# A helical minibinder on the DNA polymerase III chi subunit

The starting design is a 74-residue helical minibinder that lays its second and fourth helices against the chi subunit of DNA polymerase III from Aliidiomarina. All structures and outcomes here are computed predictions, with no affinity measurements behind them.

Target sequence: MATATFYLLDDIGDAQLLPFICQQVSHFFRQGQRVLVMAEDQAQAEALDELLWQLPVDAFVPHHLSGEGGQGSPVEISWPQQANAAMRQVVINLATQAPSVAARAQRVVDVVPVETTQRAAARERFKQYRQFGLQPHTAHAELTRN

Starting design: LSLRRLAEGTYTKEELKSYIERKKKLVKSVIREYREGKIKSFDDAKRVVEKYAKKFDIEVTEEYIETIFRWLRQ

The two are predicted to dock like this:
Amino acid sequence: MATATFYLLDDIGDAQLLPFICQQVSHFFRQGQRVLVMAEDQAQAEALDELLWQLPVDAFVPHHLSGEGGQGSPVEISWPQQANAAMRQVVINLATQAPSVAARAQRVVDVVPVETTQRAAARERFKQYRQFGLQPHTAHAELTRN
Amino acid sequence: LSLRRLAEGTYTKEELKSYIERKKKLVKSVIREYREGKIKSFDDAKRVVEKYAKKFDIEVTEEYIETIFRWLRQ
Repeated sequence: MATATFYLLDDIGDAQLLPFICQQVSHFFRQGQRVLVMAEDQAQAEALDELLWQLPVDAFVPHHLSGEGGQGSPVEISWPQQANAAMRQVVINLATQAPSVAARAQRVVDVVPVETTQRAAARERFKQYRQFGLQPHTAHAELTRN
Repeated sequence: LSLRRLAEGTYTKEELKSYIERKKKLVKSVIREYREGKIKSFDDAKRVVEKYAKKFDIEVTEEYIETIFRWLRQ
């Protein structure tokens, strides 16, 4: 059953979003899964690209930004204005709107920010994933180390 | 810079910056060897990864070598 997990950021705070995403990316990479991260915009994609070289500190995850010559890497980081995002088994979404590629993913990861002005968009994405035929549910985000 | 110190956070900003650049060099070197046809088996991948891990002073596990080899063949 294809699922969408909305991680509530209440326990770790919105400032820990990108470290949490690196943890999620590393988790799926270690499982042999190919991952697409849909960032909110290009600036966030570039920040995550740099951070993913830093975290996890005791490993490295090969990755590239959409539009770079990094084909075959297990992780691609894109943003909504980038037309060339490849379909992957796992989609991690940070964008305001649910990405169309999520309709064919086996797993979707999304977040619910602490910031209240962003929660309405998360509720709308939850409805959109259900319309895609995914089974959305919530969990609490936690930062763990190996 | 050891895996223990990385996990404990007992490193300077300069040590972390150097480590990140060495990680990038390791990945680039392994991809280059693959493109040159020098990685056709797991034993090849292990030999190449361990060579560059030693050159760039990076600790790697066999688990990560297996995962990288699987990725290279995709």

Binder helix 2 covers the target's aromatic W53 and F60, while helix 1 reaches target V57 and D58. Helix 4 runs past target F29 to the loop around G72. Each step is compared with the reference, the best design so far, which is initially the starting design.

## Helix 2 and the edges of the site

The first step is K24F in helix 2, where the binder's lysine forms a salt bridge with target E50 and lies against W53. Predicted affinity falls. The variant has no reliable modelled placement. Phenylalanine cannot pair with glutamate, so the lost charge is a plausible cause.

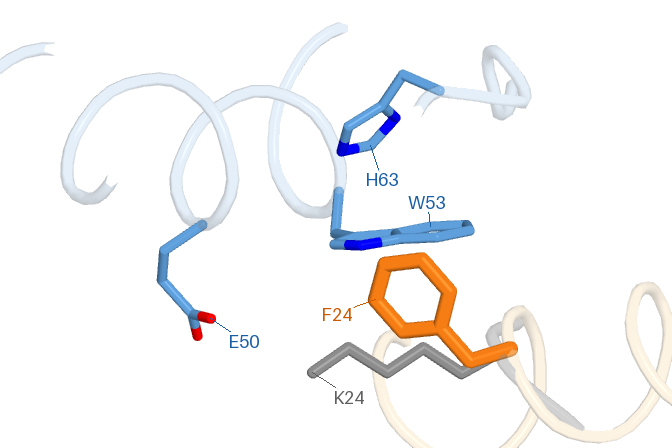
K24F near target E50, W53 and H63, overlaid on the earlier pose, with the old side chain gray, the new one orange and target residues blue. In every panel, a dashed line is a polar contact in that particular model; the description keeps to bonds found in a majority of the models.

The next step combines K23Y and R35T, both in helix 2. Binder K23 hydrogen-bonds to the backbone of target W53 and A59 and rests on W53 and F60, while R35 has no lasting contact. The pair is predicted to be harmless, with no gain. Of those partners, tyrosine keeps only F60. Binder L6 and Y19 shift from target V57 to F60, which may offset the lost bonds.

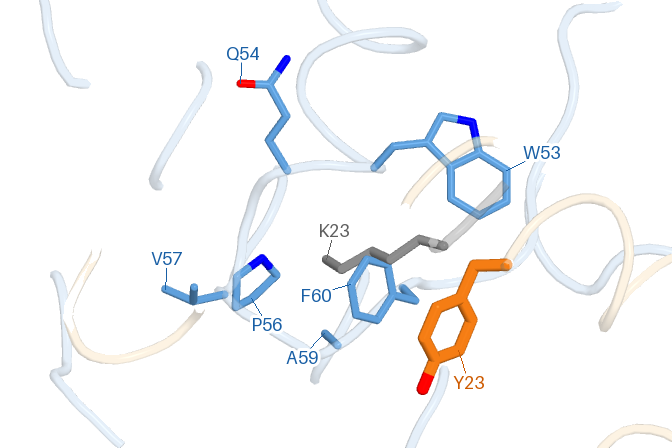
K23Y with target W53, V57, A59 and F60.

L3R comes with Y11F. Binder L3, in helix 1, touches target D58, and the loop residue Y11 makes no consistent contact. Predicted affinity holds steady. Arginine adds a salt bridge to D58, but an ion pair at the edge may barely repay the cost of shedding water.

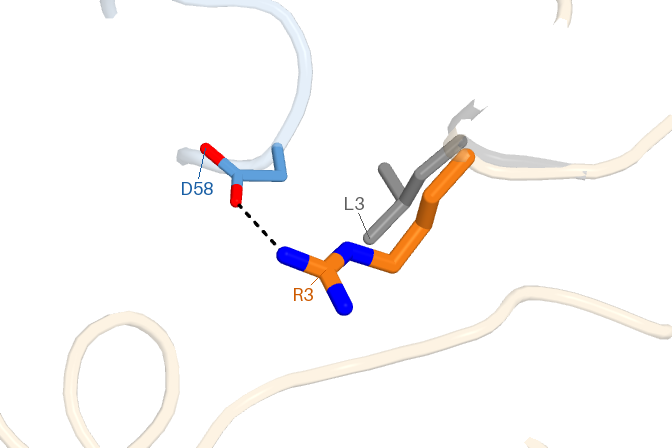
L3R beside target D58, with the old binder overlaid on the new pose.

Y19H and Q74H alter a helix 2 tyrosine that hydrogen-bonds to the backbone of target V57 and a terminal glutamine that lies against target R34. Again predicted affinity is essentially unchanged. H19 has no stable partner and H74 only grazes R34, suggesting that neither original contact contributes much here.

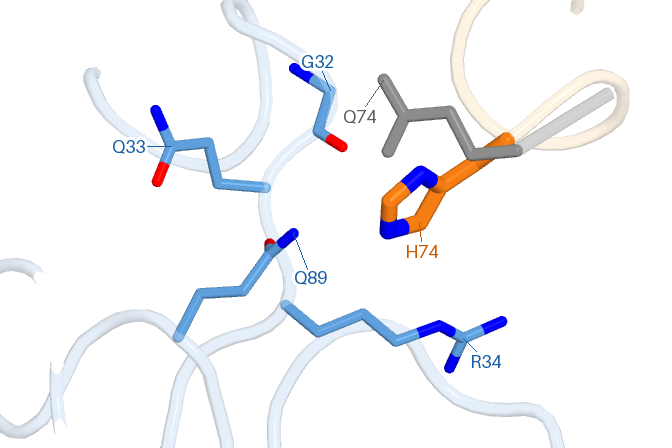
Q74H near target G32, Q33 and R34, with the old binder overlaid on the new pose.

L3F and L26Y replace leucines that touch target D58 and F60, respectively. Together they are predicted to be neutral. F3 still meets D58, while Y26, in helix 2, loses hold of F60. Both positions appear tolerant in this design, and none of these neutral pairs is kept.

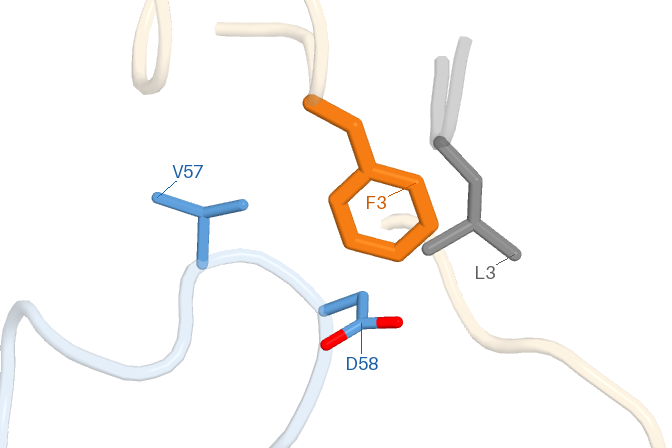
L3F beside target V57 and D58.

## Helix 4 and the target's 57–60 loop

K24F returns alongside W71T. Binder K24 pairs with target E50, while W71, in helix 4, spreads over target P62, G72, S73 and P74 and hydrogen-bonds to the G72 backbone. The combination is predicted to be harmful. No dependable pose emerges, but K24F does that alone, so the threonine's effect is unknown.

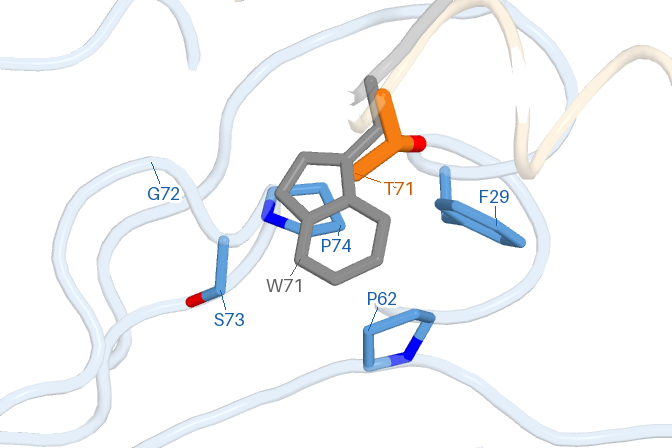
W71T near target F29, P62, G72, S73 and P74, overlaid on the earlier pose.

Y64N changes a helix 4 tyrosine that leans on target A59. Predicted affinity rises sharply, and this variant becomes the reference. Asparagine hydrogen-bonds to the backbone of target D58 and nestles against F60. Elsewhere, binder L6 moves from target V57 to Q54, A7 reaches V57 and I20 reaches E50, while Y19 loses its bond to V57 and K23 its bond to A59. A short amide probably suits the loop's exposed backbone better than a bulky ring, letting the binder settle differently.

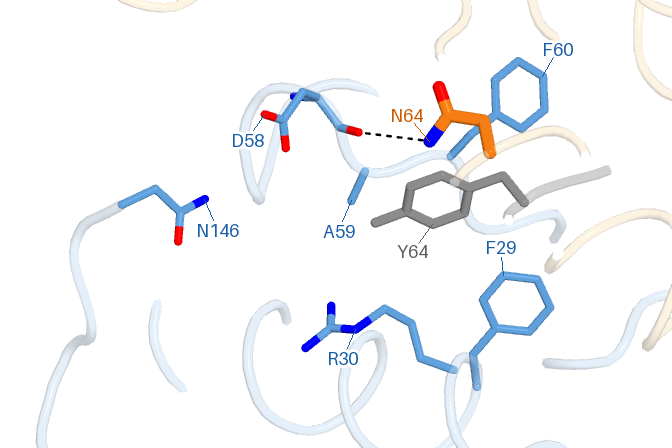
Y64N with target F29, R30, D58, A59 and F60.

## Around target W53, Q54 and R30

L16N is paired with K23Y. In helix 2 of the new reference, L16 touches target Q54, and K23 bonds to the W53 backbone while lying on W53 and F60. Predicted affinity falls steeply. The complex can no longer be modelled with confidence. Since K23Y was tolerated earlier, the cause could be the polar residue at 16, a greater reliance on lysine in this pose, or both.

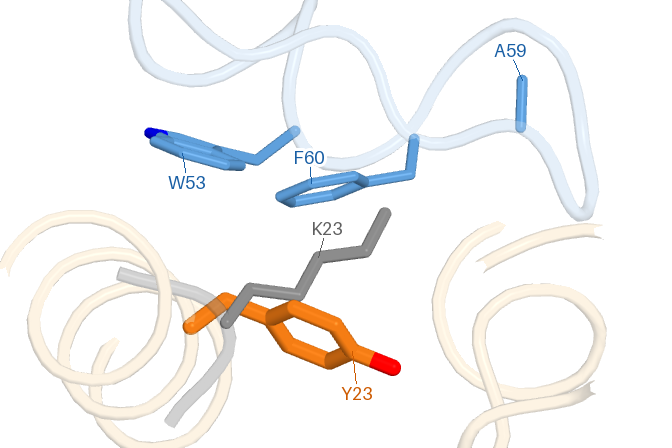
K23Y with target W53, A59 and F60.

L16M and R35K make milder substitutions at the leucine on target Q54 and at an arginine that just brushes target G72. They are predicted to be harmful. Methionine keeps Q54 and K35 has no regular partner, while binder L6 and A7 let go of target Q54 and V57. Helix 1 may be less well seated, though neither change can be singled out.

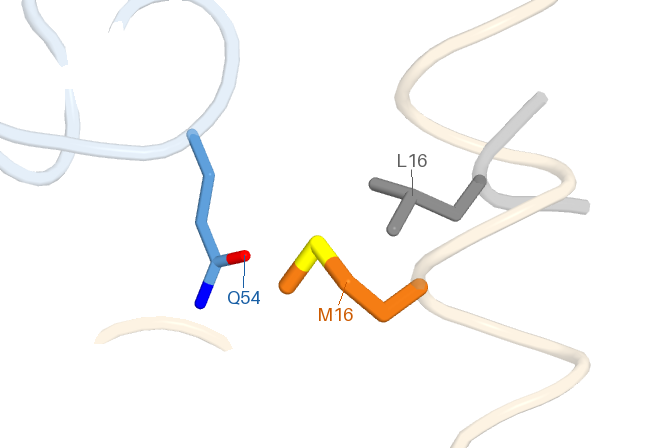
L16M beside target Q54.

E63F replaces a helix 4 glutamate that forms a salt bridge with target R30. Predicted affinity drops. The ring still lies against R30, but packing apparently cannot substitute for the opposite charge.

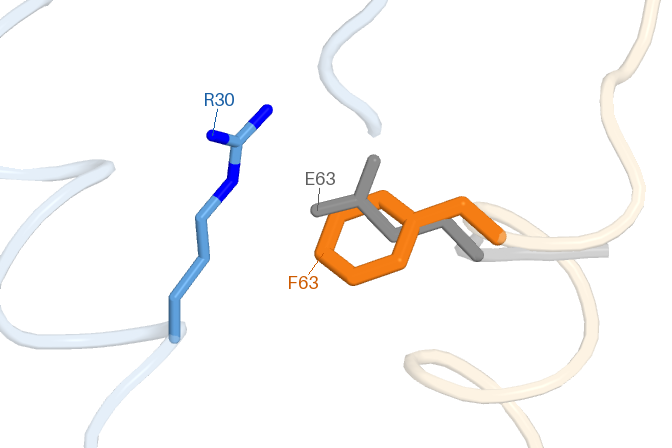
E63F beside target R30.

K23R, made alone, exchanges the lysine on target W53 and F60 for another positive residue. This change is predicted to be harmful. Arginine keeps those contacts and adds a bond to the target A59 backbone, while binder L6 loses target Q54. The contacts do not readily explain the decline.

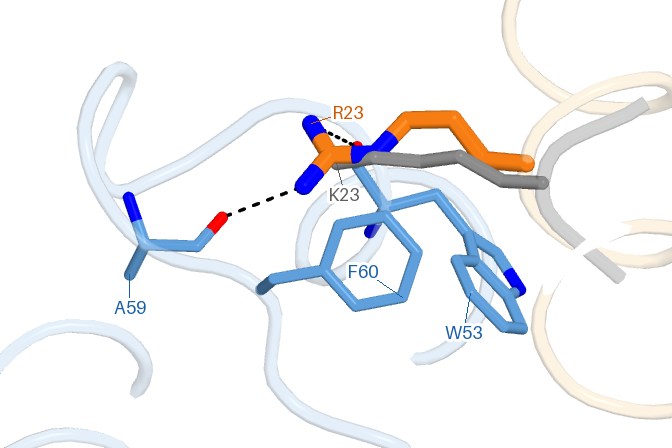
K23R with target W53, A59 and F60.

## Target F60 and the binder's C-terminal end

Y19L and L26F alter a tyrosine that now only skims target W53 and a leucine resting on target F60. Predicted affinity falls. L19 makes no persistent contact. F26 keeps F60, but binder V60 and N64 both lose it, so the larger ring may crowd its neighbours, although Y19L could also contribute.

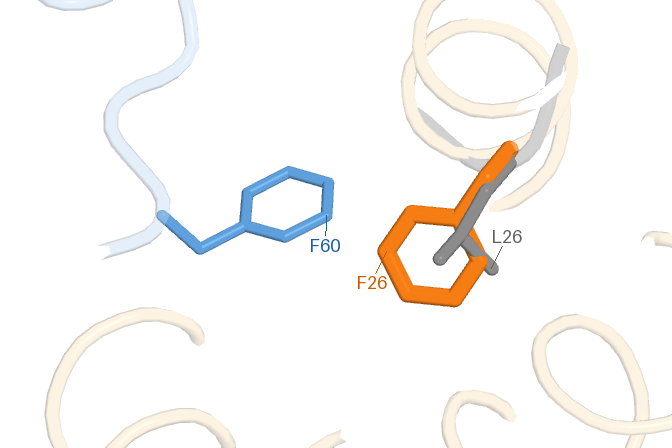
L26F beside target F60.

V27S comes with Q74R. Binder V27, in helix 2, sits against target W53, F60 and P62, and Q74 now hydrogen-bonds to the target G32 backbone. The pair is predicted to be helpful, and both changes enter the reference. Serine keeps all three partners, and arginine touches G32 without the bond. Binder K23 regains its bond to target A59, L6 returns to V57 and I20 meets Q54, while W71 leaves P62. A smaller residue at 27 might let helix 2 sit closer, but the two effects cannot be separated.

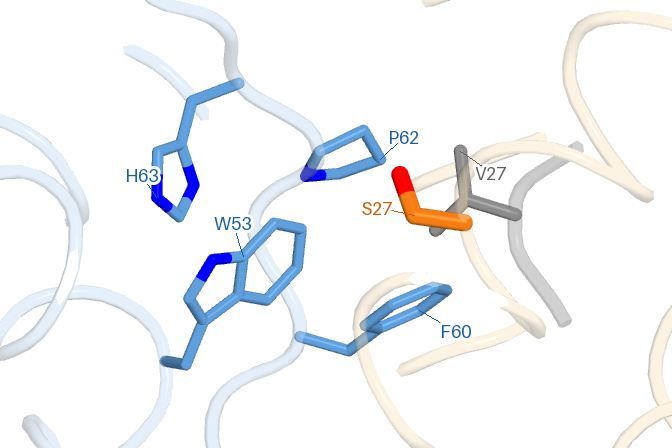
V27S with target W53, F60, P62 and H63.

K23R is now joined by W71S. Binder K23 bonds to the backbone of target W53 and A59, and W71 covers target F29, G72, S73 and P74. Predicted affinity falls a long way. R23 keeps the lysine's contacts. S71 touches F29 and P74, bonds to the F29 backbone and uses its own backbone to bond to target R34. Binder N64 loses its bond to target D58, and I20 leaves E50. K23R was unfavorable alone, so the loss cannot simply be assigned to serine.

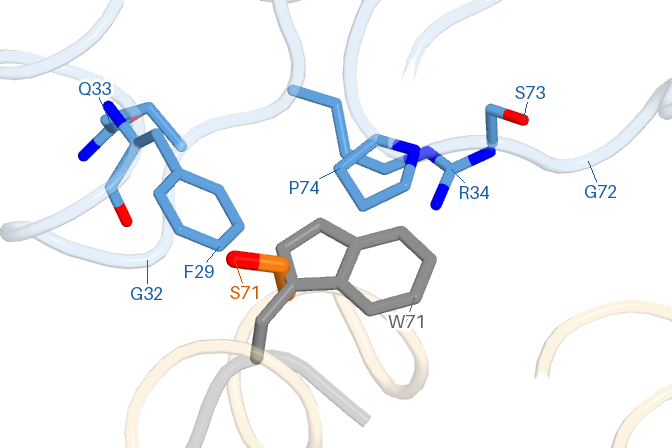
W71S with target F29, G32, R34, G72, S73 and P74.

Another step combines W71S with T67Y, replacing the same tryptophan and a helix 4 threonine that touches target F29 and R30. Predicted affinity rises, and the reference takes both changes. Y67 lies against F29 and R30, while S71 meets target G32 and P74 and bonds through its backbone to R34. Binder I31 reaches target G70, V60 returns to F60, and N64 switches its backbone partner from D58 to F60. Moving the aromatic bulk one helical turn earlier may improve the fit, though neither change is tested alone.

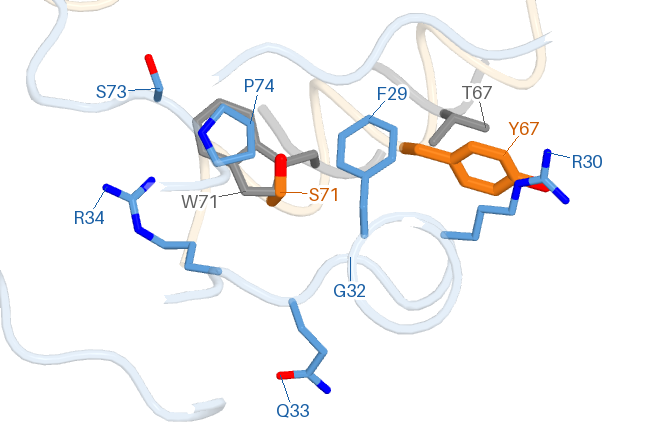
W71S and T67Y with target F29, R30, G32, R34 and P74.

K23R is then combined with R74F. Binder K23 retains its bonds to target W53 and A59, and R74 now bonds to the target G32 backbone and lies along Q33 and R34. The pair is predicted to be harmful. R23 matches the lysine's contacts, while F74 touches G32 and R34 without a hydrogen bond, and N64 switches back to target D58. The lost bond at 74 may matter, but K23R could account for the decline.

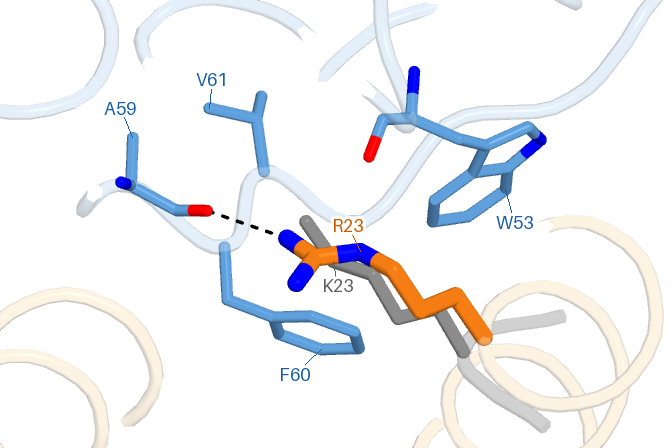
K23R with target W53, A59, F60 and V61.

## The assembled interface

The best design carries V27S, Y64N, T67Y, W71S and Q74R. Its predicted affinity is far higher than the starting design's, and its interface is modelled with confidence.

Final design: LSLRRLAEGTYTKEELKSYIERKKKLSKSVIREYREGKIKSFDDAKRVVEKYAKKFDIEVTEENIEYIFRSLRR

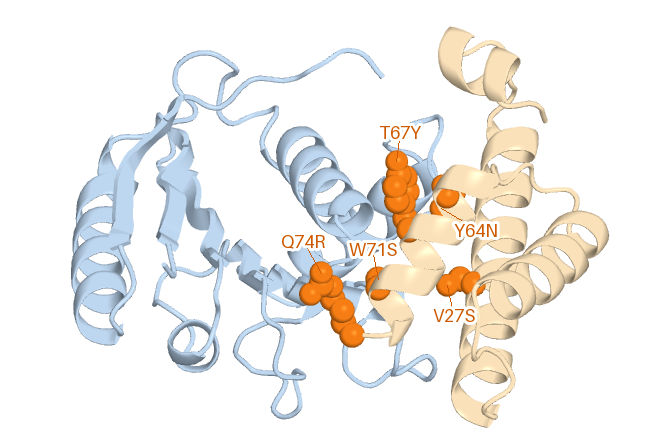
The final complex, with the target pale blue, the binder pale orange and the side chains that differ from the start as orange spheres.

The predictions favor covering target W53 and F60 with compact side chains, here binder I20, L26, S27, V60 and I68, together with K23, which also bonds to the target backbone. They favor a short polar residue at binder position 64 beside the target's 57–60 loop, the clearest single gain. They also favor keeping opposite charges, with binder K24 facing target E50 and E63 facing R30.

Other preferences are supported only in pairs: serine at binder 27 with arginine at 74, near target G32, and tyrosine at 67, on target F29 and R30, with serine at 71. Leucine at 16 is worth retaining, since both variants that replace it have lower predicted affinity. Binder position 3 shows no predicted gain from added charge or bulk. The changes to avoid, on these predictions, are phenylalanine in place of either charged partner and arginine at 23, even though it reproduces the lysine's contacts.